Target, a bacterial ribonuclease P protein component: MQKTIVLTLNKDYRRLYYKGKSAVDPALVTYALRNRIPGQNRIGITVTKKIGKAVIRNRCKRVIRAAYRLLEPQLPEGWDFIFVARGKTANIKSTDLIPVMKKQIESLTKKNQDAASPKKKQEKKSREPQA

Starting design, a 65-residue minibinder: NEEEEEEEEELERKFWKAVMSLMKTYEELIEFAEKQGDEELAEKLEEEADAIWKQMLEFFGIEQE

Structure prediction before any mutation:
């Protein structure tokens, strides 16, 4: 059973950004939204050009992918994620990113599925202000 | 100059929020067209939403993978 595939459709990215919940850290922003695909997660990775040149941007992507791959066996199924690189992402190892990503995913996906607080301030954040 | 940077960041946030609101509206219109069986309209609206999204990605210098 395949656990995770790549988000490929722009409409899935659009929906995740405007409808998903997010968590922010100096090394990573994560958006999460429940999907309806049995037994499957989907991920996307985004990097802005202002983070650096292509070598730096590619390192961000590699660090994020490596951290996710190591976490994947512990993660809940049925979720879409977008991971947004920040300036510090290129300067850390994937092993340093793992605890950040794990905490963010646990916060975004754990419990609270029945009665999420309606007073969650700025939960629907646009992507631009943090990166 | 910090004040100018803060004003530019606020303007970009507003623009991002406007784009997100527009994308939500497109999704609702597309869903309505699909429920009405109007596949031609749904496809046209999807193409418009994609075009705007691509322009936004270029404007902000965003790479998606």
């Amino acid at each position: 059973m395949q656990k995770t595939i790549v988000l490929t459709l722009n409409k899935d990215y659009r929906r995740l950004y405007y409808k998903g919940k997010s968590a922010v850290d100096p090394a990573l922003v994560t958006y999460a939204l429940r999907n309806r695909i049995p037994g499957q997660n989907r991920i996307g990775i985004t990097v802005t050009k202002k983070i650096g040149k292509a070598v730096i941007r590619n390192r961000c992507k590699r660090v994020i992918r490596a951290a996710y791959r190591l976490l994947e066996p512990q993660l809940p199924e049925g979720w879409d994620f977008i991971f947004v690189a920040r300036g510090k992402t290129a300067n850390i190892k994937s092993t340093d990113l793992i605890p950040v990503m794990k905490k963010q995913i646990e916060s975004l996906t754990k419990k609270n599925q029945d009665a999420a607080s309606p007073k969650k301030k700025q939960e629907k954040k646009s992507r631009e202000p943090q990166a | 100059n910090e004040e100018e940077e803060e004003e530019e960041e606020e303007l970009e946030r507003k623009f991002w929020k406007a784009v997100m609101s527009l994308m939500k509206t497109y999704e609702e219109l597309i869903e309505f067209a699909e429920k009405q069986g109007d596949e031609e309209l749904a496809e046209k609206l999807e193409e418009e939403a994609d075009a705007i999204w691509k322009q936004m990605l270029e404007f902000f210098g965003i790479e998606q993978e």

The site has two main parts. The binder's two helices lie against a target helix bearing Asn10, Tyr13, Arg14, Tyr17 and Tyr18. The binder's short terminal strand, residues 63 to 65, pairs with the target strand at Ile45 and Val47, beside the target's positively charged Arg57, Lys61 and Arg65.

All structures and outcomes here come from computer prediction, not laboratory measurement. Each trial is compared with the parent sequence, the best design up to that point.

## Trial 1

With Arg13Tyr + Glu63Lys + Glu65Gln, computed binding goes down. In the parent sequence, binder Glu63 forms salt bridges with target Arg57 and Lys61, and binder Glu65 with target Lys61 and Arg65. Reversing one charge and removing the other probably suits this basic patch poorly, while binder Arg13, in the first helix, had only grazed the target. The variant has no reliable pose in which to check this, and it is dropped.

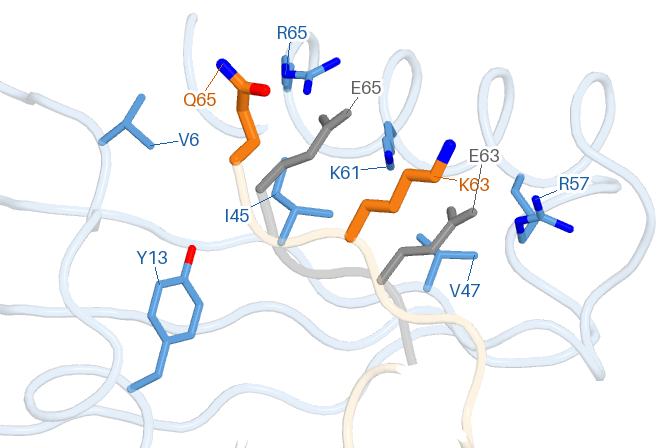
Binder Glu65Gln and Glu63Lys near target Arg57, Lys61 and Arg65, with old side chains in gray, new ones in orange and target residues in blue. Throughout, dashed lines are the polar contacts of just the one model drawn; a bond that most other predictions lack is treated as absent in the text.

## Trial 2

Arg13Ala + Glu27Asp + Phe60Leu is expected to be a stronger binder. In the first helix, Glu27 only rested against target Tyr18. The shorter Asp27 keeps that contact, hydrogen-bonds to the same tyrosine and forms a salt bridge with target Arg14. Binder Ala13 remains peripheral, and Leu60 gives up the phenylalanine's contact with target Glu128. Asp27 is the likeliest contributor, though it is not tested alone. All three mutations enter the parent sequence.

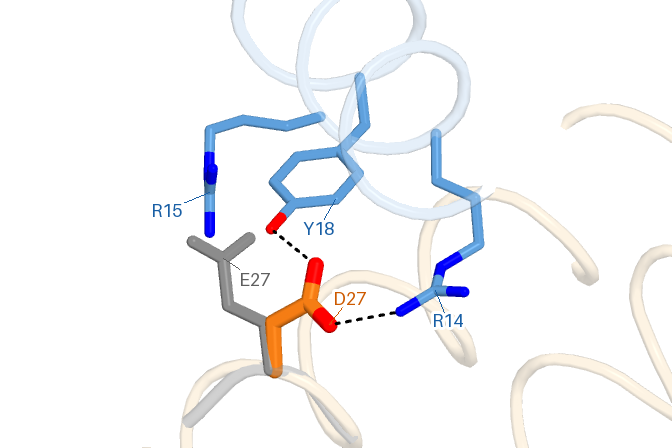
Binder Glu27Asp with target Arg14, Arg15 and Tyr18.

## Trial 3

The modelled interface deteriorates sharply with Met23Tyr + Glu63Asp + Gln64Phe. Binder Met23 had lain against target Arg14 and Tyr18, Glu63 had reached the basic patch, and Gln64 had hydrogen-bonded to target Asn10. Two added rings might crowd the site, but no dependable pose emerges to show the cause. The parent sequence stands.

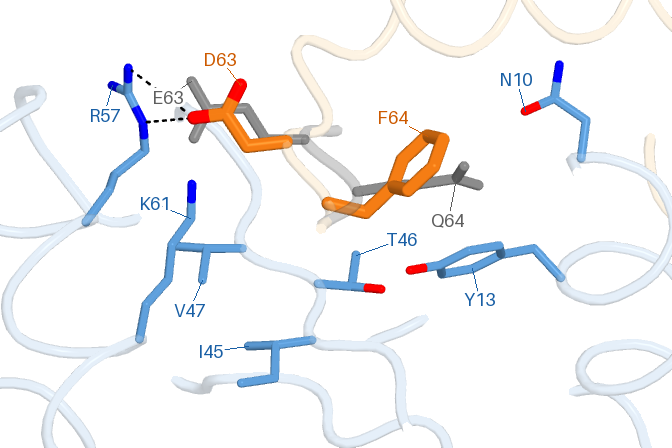
Binder Glu63Asp and Gln64Phe with target Asn10, Tyr13, Arg57 and Lys61.

## Trial 4

Met20Trp sends computed binding far down. Both side chains contact target Tyr17 and Tyr18 from the first helix, but the surroundings shift: binder Trp16 loses target Tyr17, and binder Glu46 trades its salt bridge with target Arg14 for one with Lys11. A rigid indole seems too bulky where flexible methionine fits, and a few new contacts elsewhere do not compensate. Met20 stays.

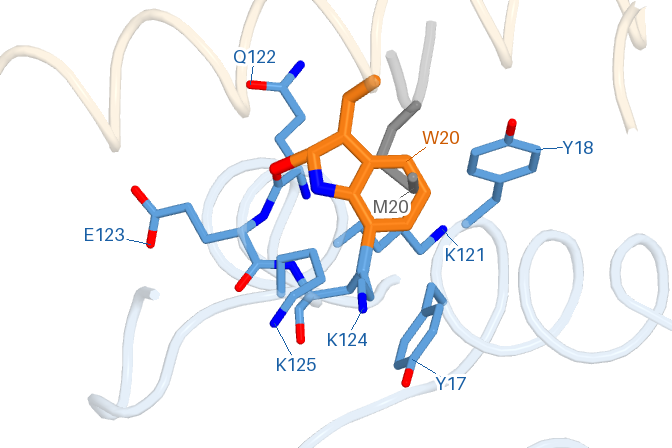
Binder Met20Trp beside target Tyr17 and Tyr18.

## Trial 5

Lys24Leu + Lys54Arg + Gln64His is expected to be a weaker binder. Leu24 preserves the contact with target Tyr18, while Arg54, in the second helix, loses the lysine's faint touch on target Asn10. On the strand, His64 exchanges a hydrogen bond to target Asn10 for one to Tyr17 and packs more widely. Binder Glu46 also loses its salt bridge with target Arg14. These mixed effects single out no one mutation, and the set is discarded.

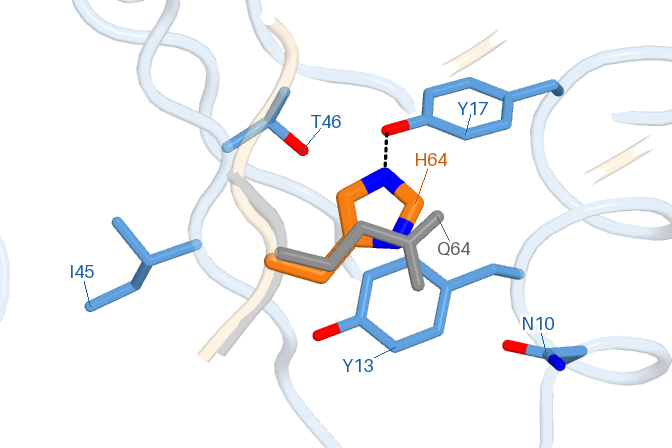
Binder Gln64His among target Asn10, Tyr13, Tyr17 and Thr46.

## Trial 6

For Glu12Phe + Ala13Thr + Glu63Arg, computed binding drops steeply. Binder Phe12 cannot make the glutamate's salt bridge with target Lys50, and Thr13 hardly meets the target. Arg63 retains the backbone hydrogen bond to target Val47, but replaces salt bridges to target Arg57 and Lys61 with a positive charge close to Arg57. Lost attraction and added repulsion plausibly explain the drop. None of the three is kept.

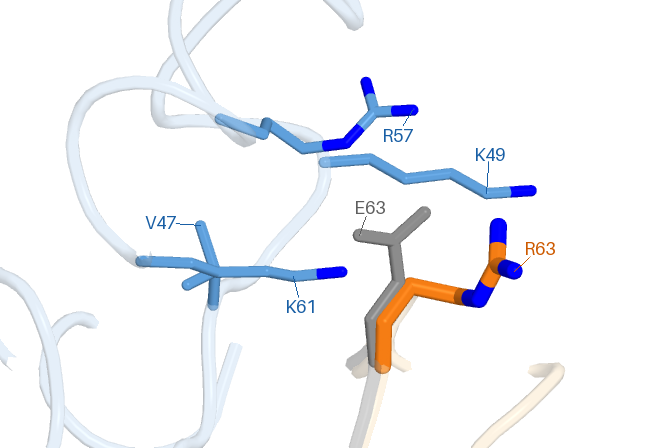
Binder Glu63Arg with target Val47, Arg57 and Lys61.

## Trial 7

Glu12Tyr + Met20Pro is expected to be a much weaker binder. Tyr12 forfeits the salt bridge to target Lys50. Pro20 merely brushes target Tyr18, where methionine covered both Tyr17 and Tyr18. Proline also lacks the backbone NH that a helix needs, so it may distort the first helix. The parent sequence is unchanged.

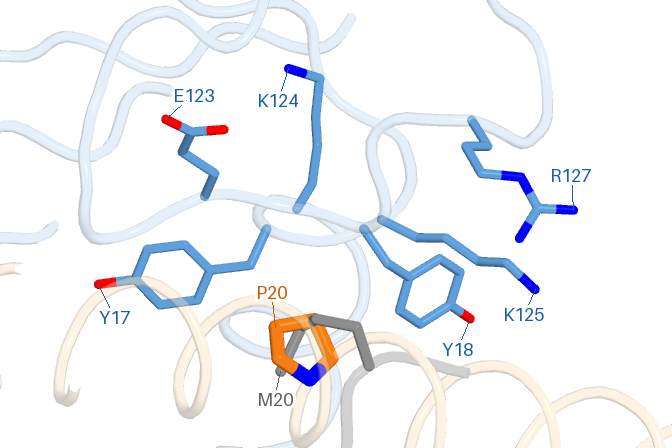
Binder Met20Pro near target Tyr17 and Tyr18.

## Trial 8

Under Glu65Leu, the modelled interface deteriorates. The binder's last residue still hydrogen-bonds through its backbone to target Tyr13 and Ile45, and leucine adds packing against Ile45. However, the salt bridges with target Lys61 and Arg65 disappear. Since this is the only mutation, it suggests that negative charge is worth more here than extra hydrophobic contact. Glu65 is retained.

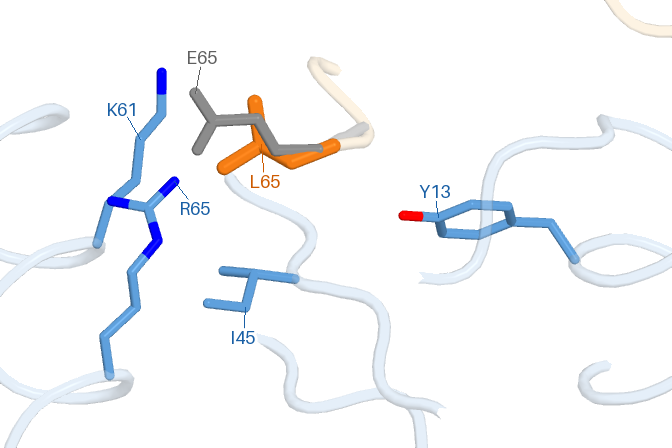
Binder Glu65Leu with target Tyr13, Ile45, Lys61 and Arg65.

## Trial 9

Computed binding falls heavily with Trp16Asn + Ala49Asp + Glu63Trp. Binder Trp16 had packed against target Tyr17 and tail residues 127 to 129, a span that small, polar asparagine is unlikely to cover. Position 63 loses its charge, and position 49 gains one where alanine just skimmed target Arg14. The variant cannot be placed with confidence, so the cause remains uncertain, and it is set aside.

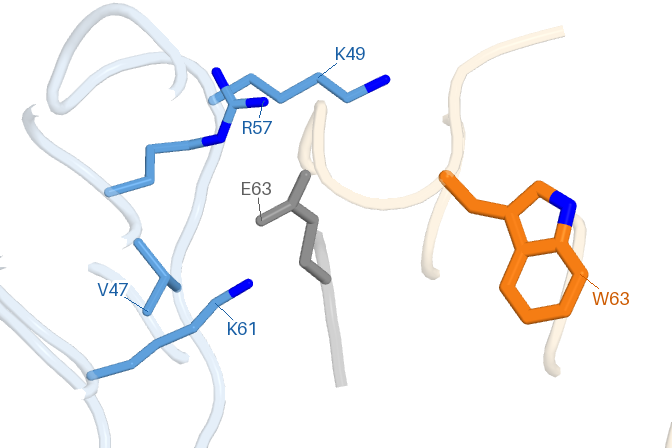
Binder Glu63Trp near target Arg57 and Lys61, with the variant laid onto the parent sequence's pose.

## Trial 10

Glu12Asp + Asp50Asn + Glu63Asp lowers computed binding. The shortened acids keep their salt bridges, binder Asp12 with target Lys50 and binder Asp63 with target Arg57 and Lys61, although Asp63 no longer packs against Arg57. In the second helix, Asn50 turns a salt bridge with target Arg14 into a hydrogen bond. Binder Trp16 also loses target Glu128 and Pro129. Several small losses may add up, and the parent sequence stays.

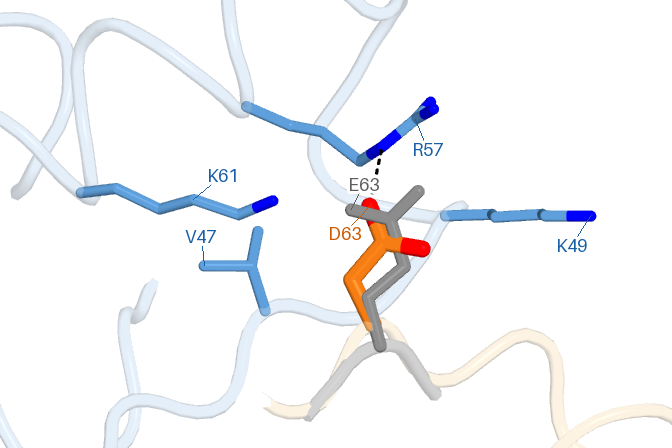
Binder Glu63Asp with target Val47, Arg57 and Lys61.

## Trial 11

With Trp16Phe + Trp53Phe, the modelled interface improves. In the second helix, Phe53 contacts the same target residues as tryptophan did: Asn10, Tyr13, Arg14 and Tyr17. Binder Phe16 keeps target Tyr17 but releases the tail. Elsewhere, binder Asp27 gains a salt bridge with target Arg15, and binder Met20 loses target Tyr18. Smaller rings may seat more comfortably, though the contacts offer no clear explanation. Both mutations join the parent sequence.

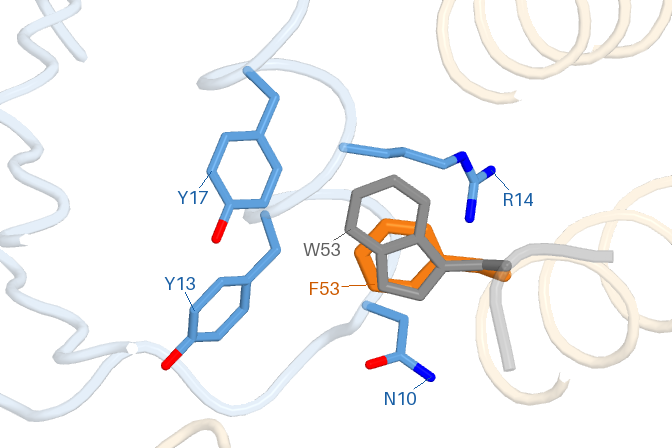
Binder Trp53Phe against target Asn10, Tyr13, Arg14 and Tyr17.

## Trial 12

Gln64His on its own raises computed binding. In this parent sequence, binder Gln64 only packs against target Tyr13. Histidine adds contacts with target Tyr17 and Thr46 and a hydrogen bond to Tyr17, so a compact polar ring appears well matched to these tyrosines. This suggests that the setback in trial 5 came from the accompanying mutations, although the parent sequence differed then. His64 is carried forward.

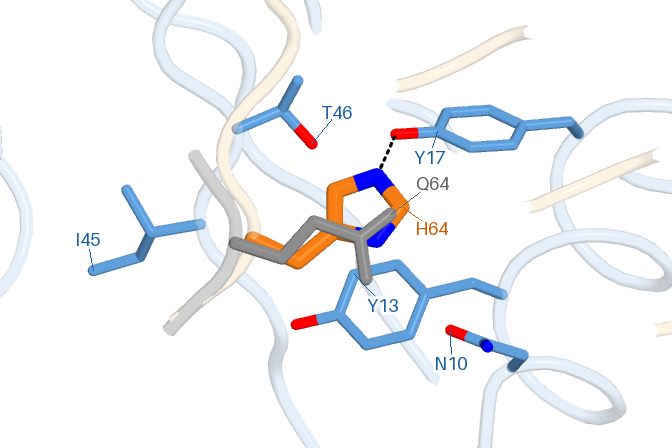
Binder Gln64His with target Tyr13, Tyr17 and Thr46.

## Trial 13

Met23Ala + Glu65Asp leaves computed binding about level. Binder Ala23 still touches target Arg14 and Tyr18. Asp65 loses a backbone hydrogen bond to target Tyr13, but keeps the salt bridge with target Arg65 and packs against Ile45 and Lys61. Binder Asp50 regains a salt bridge with target Arg14. Shorter side chains seem tolerable here when the chemistry is preserved, but with no gain the parent sequence stands.

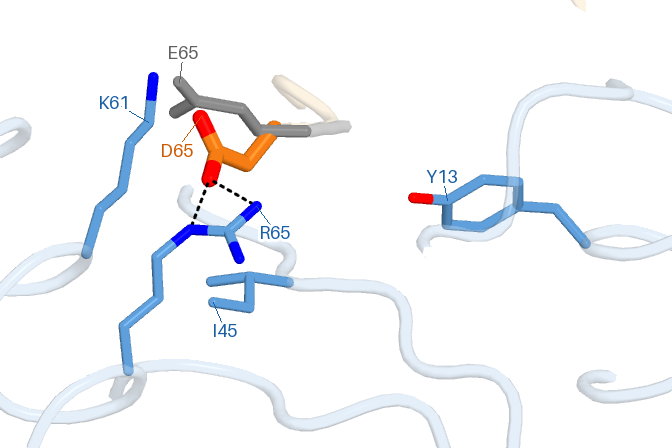
Binder Glu65Asp with target Tyr13, Ile45, Lys61 and Arg65.

## Trial 14

Ala13Leu + Glu46Tyr + Asp50Ser is expected to be a far weaker binder. Position 13 makes no lasting contact either way. In the second helix, Tyr46 gives up the salt bridge with target Arg14, and Ser50 loses the hydrogen bond to target Asn10. Both now only graze Arg14. Removing two acids beside this arginine is the probable cost, and the mutations are not kept.

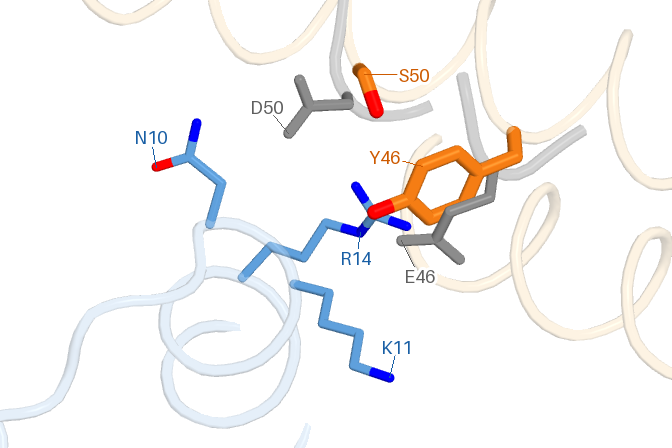
Binder Glu46Tyr and Asp50Ser near target Asn10, Lys11 and Arg14.

## Trial 15

Computed binding goes up with Lys54Asn. The binder's lysine scarcely reached target Asn10, whereas the shorter asparagine hydrogen-bonds to it. Binder Lys17 also gains a contact with target Ser126. The new hydrogen bond, and perhaps the removal of a positive charge near a basic surface, may explain the gain. Asn54 enters the parent sequence.

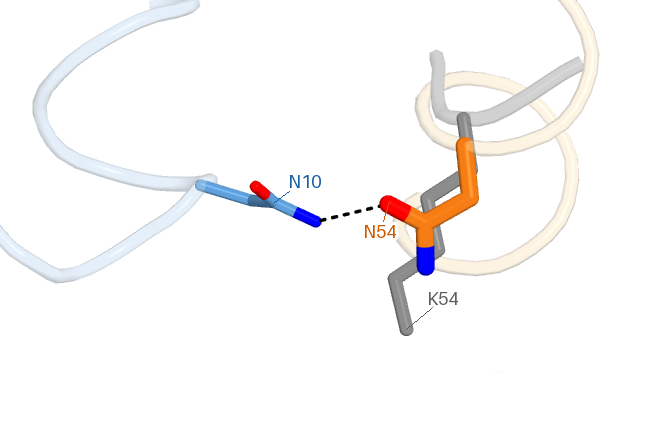
Binder Lys54Asn beside target Asn10.

## Trial 16

With Ala13His + Asp27Gln + Gly61Asn, the modelled interface deteriorates greatly. Binder Gln27 loses the salt bridge with target Arg14 and the hydrogen bond to target Tyr18. Binder His13 picks up target Glu128, and Asn61, in the loop before the strand, keeps its backbone hydrogen bond to target Lys49 and adds packing. Losing Asp27 is the most visible cost, though replacing a flexible glycine could also strain the loop. The variant is dropped.

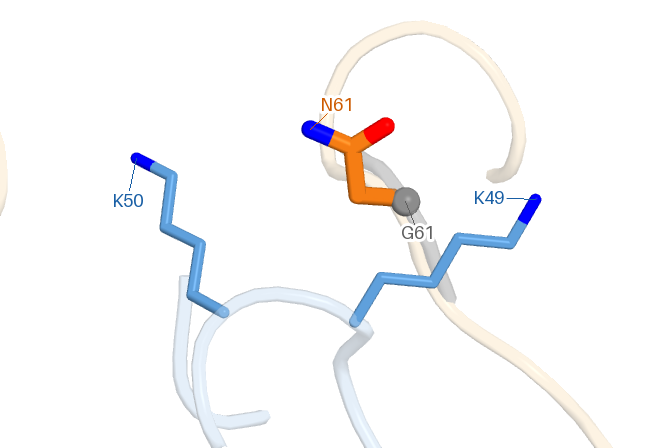
Binder Gly61Asn with target Lys49 and Lys50.

## The final design

The best design overall comes from trial 15 and carries Arg13Ala + Trp16Phe + Glu27Asp + Trp53Phe + Lys54Asn + Phe60Leu + Gln64His. It is expected to be a much stronger binder than the starting design, and its interface is predicted with confidence.

Final sequence: NEEEEEEEEELEAKFFKAVMSLMKTYDELIEFAEKQGDEELAEKLEEEADAIFNQMLEFLGIEHE

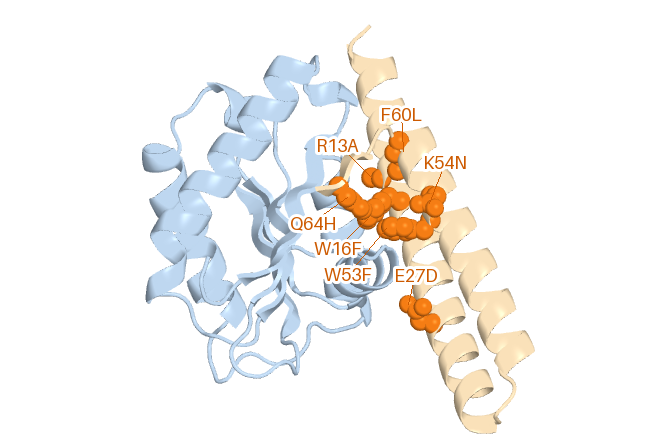
The whole final complex, with the target in pale blue, the binder in pale orange and side chains that differ from the start as orange spheres.

## What this target wants

The predictions favor acids facing the target's positive charges: binder Asp27 and Glu46 at target Arg14, binder Glu12 at target Lys50, and binder Glu63 and Glu65 at target Arg57, Lys61 and Arg65. The binder strand's backbone should stay paired with target Ile45 and Val47.

Around target Tyr13, Tyr17 and Tyr18, they favor moderately sized side chains: phenylalanine at binder positions 16 and 53, methionine at 20 and a hydrogen-bonding histidine at 64. Short polar residues, binder Asp50 and Asn54, suit target Asn10.

The predictions argue against tryptophan or proline at binder position 20, positive charge at 63, and trading interface acids for neutral side chains. Only the single mutations at 20, 54, 64 and 65 isolate an effect, so the other preferences are less certain.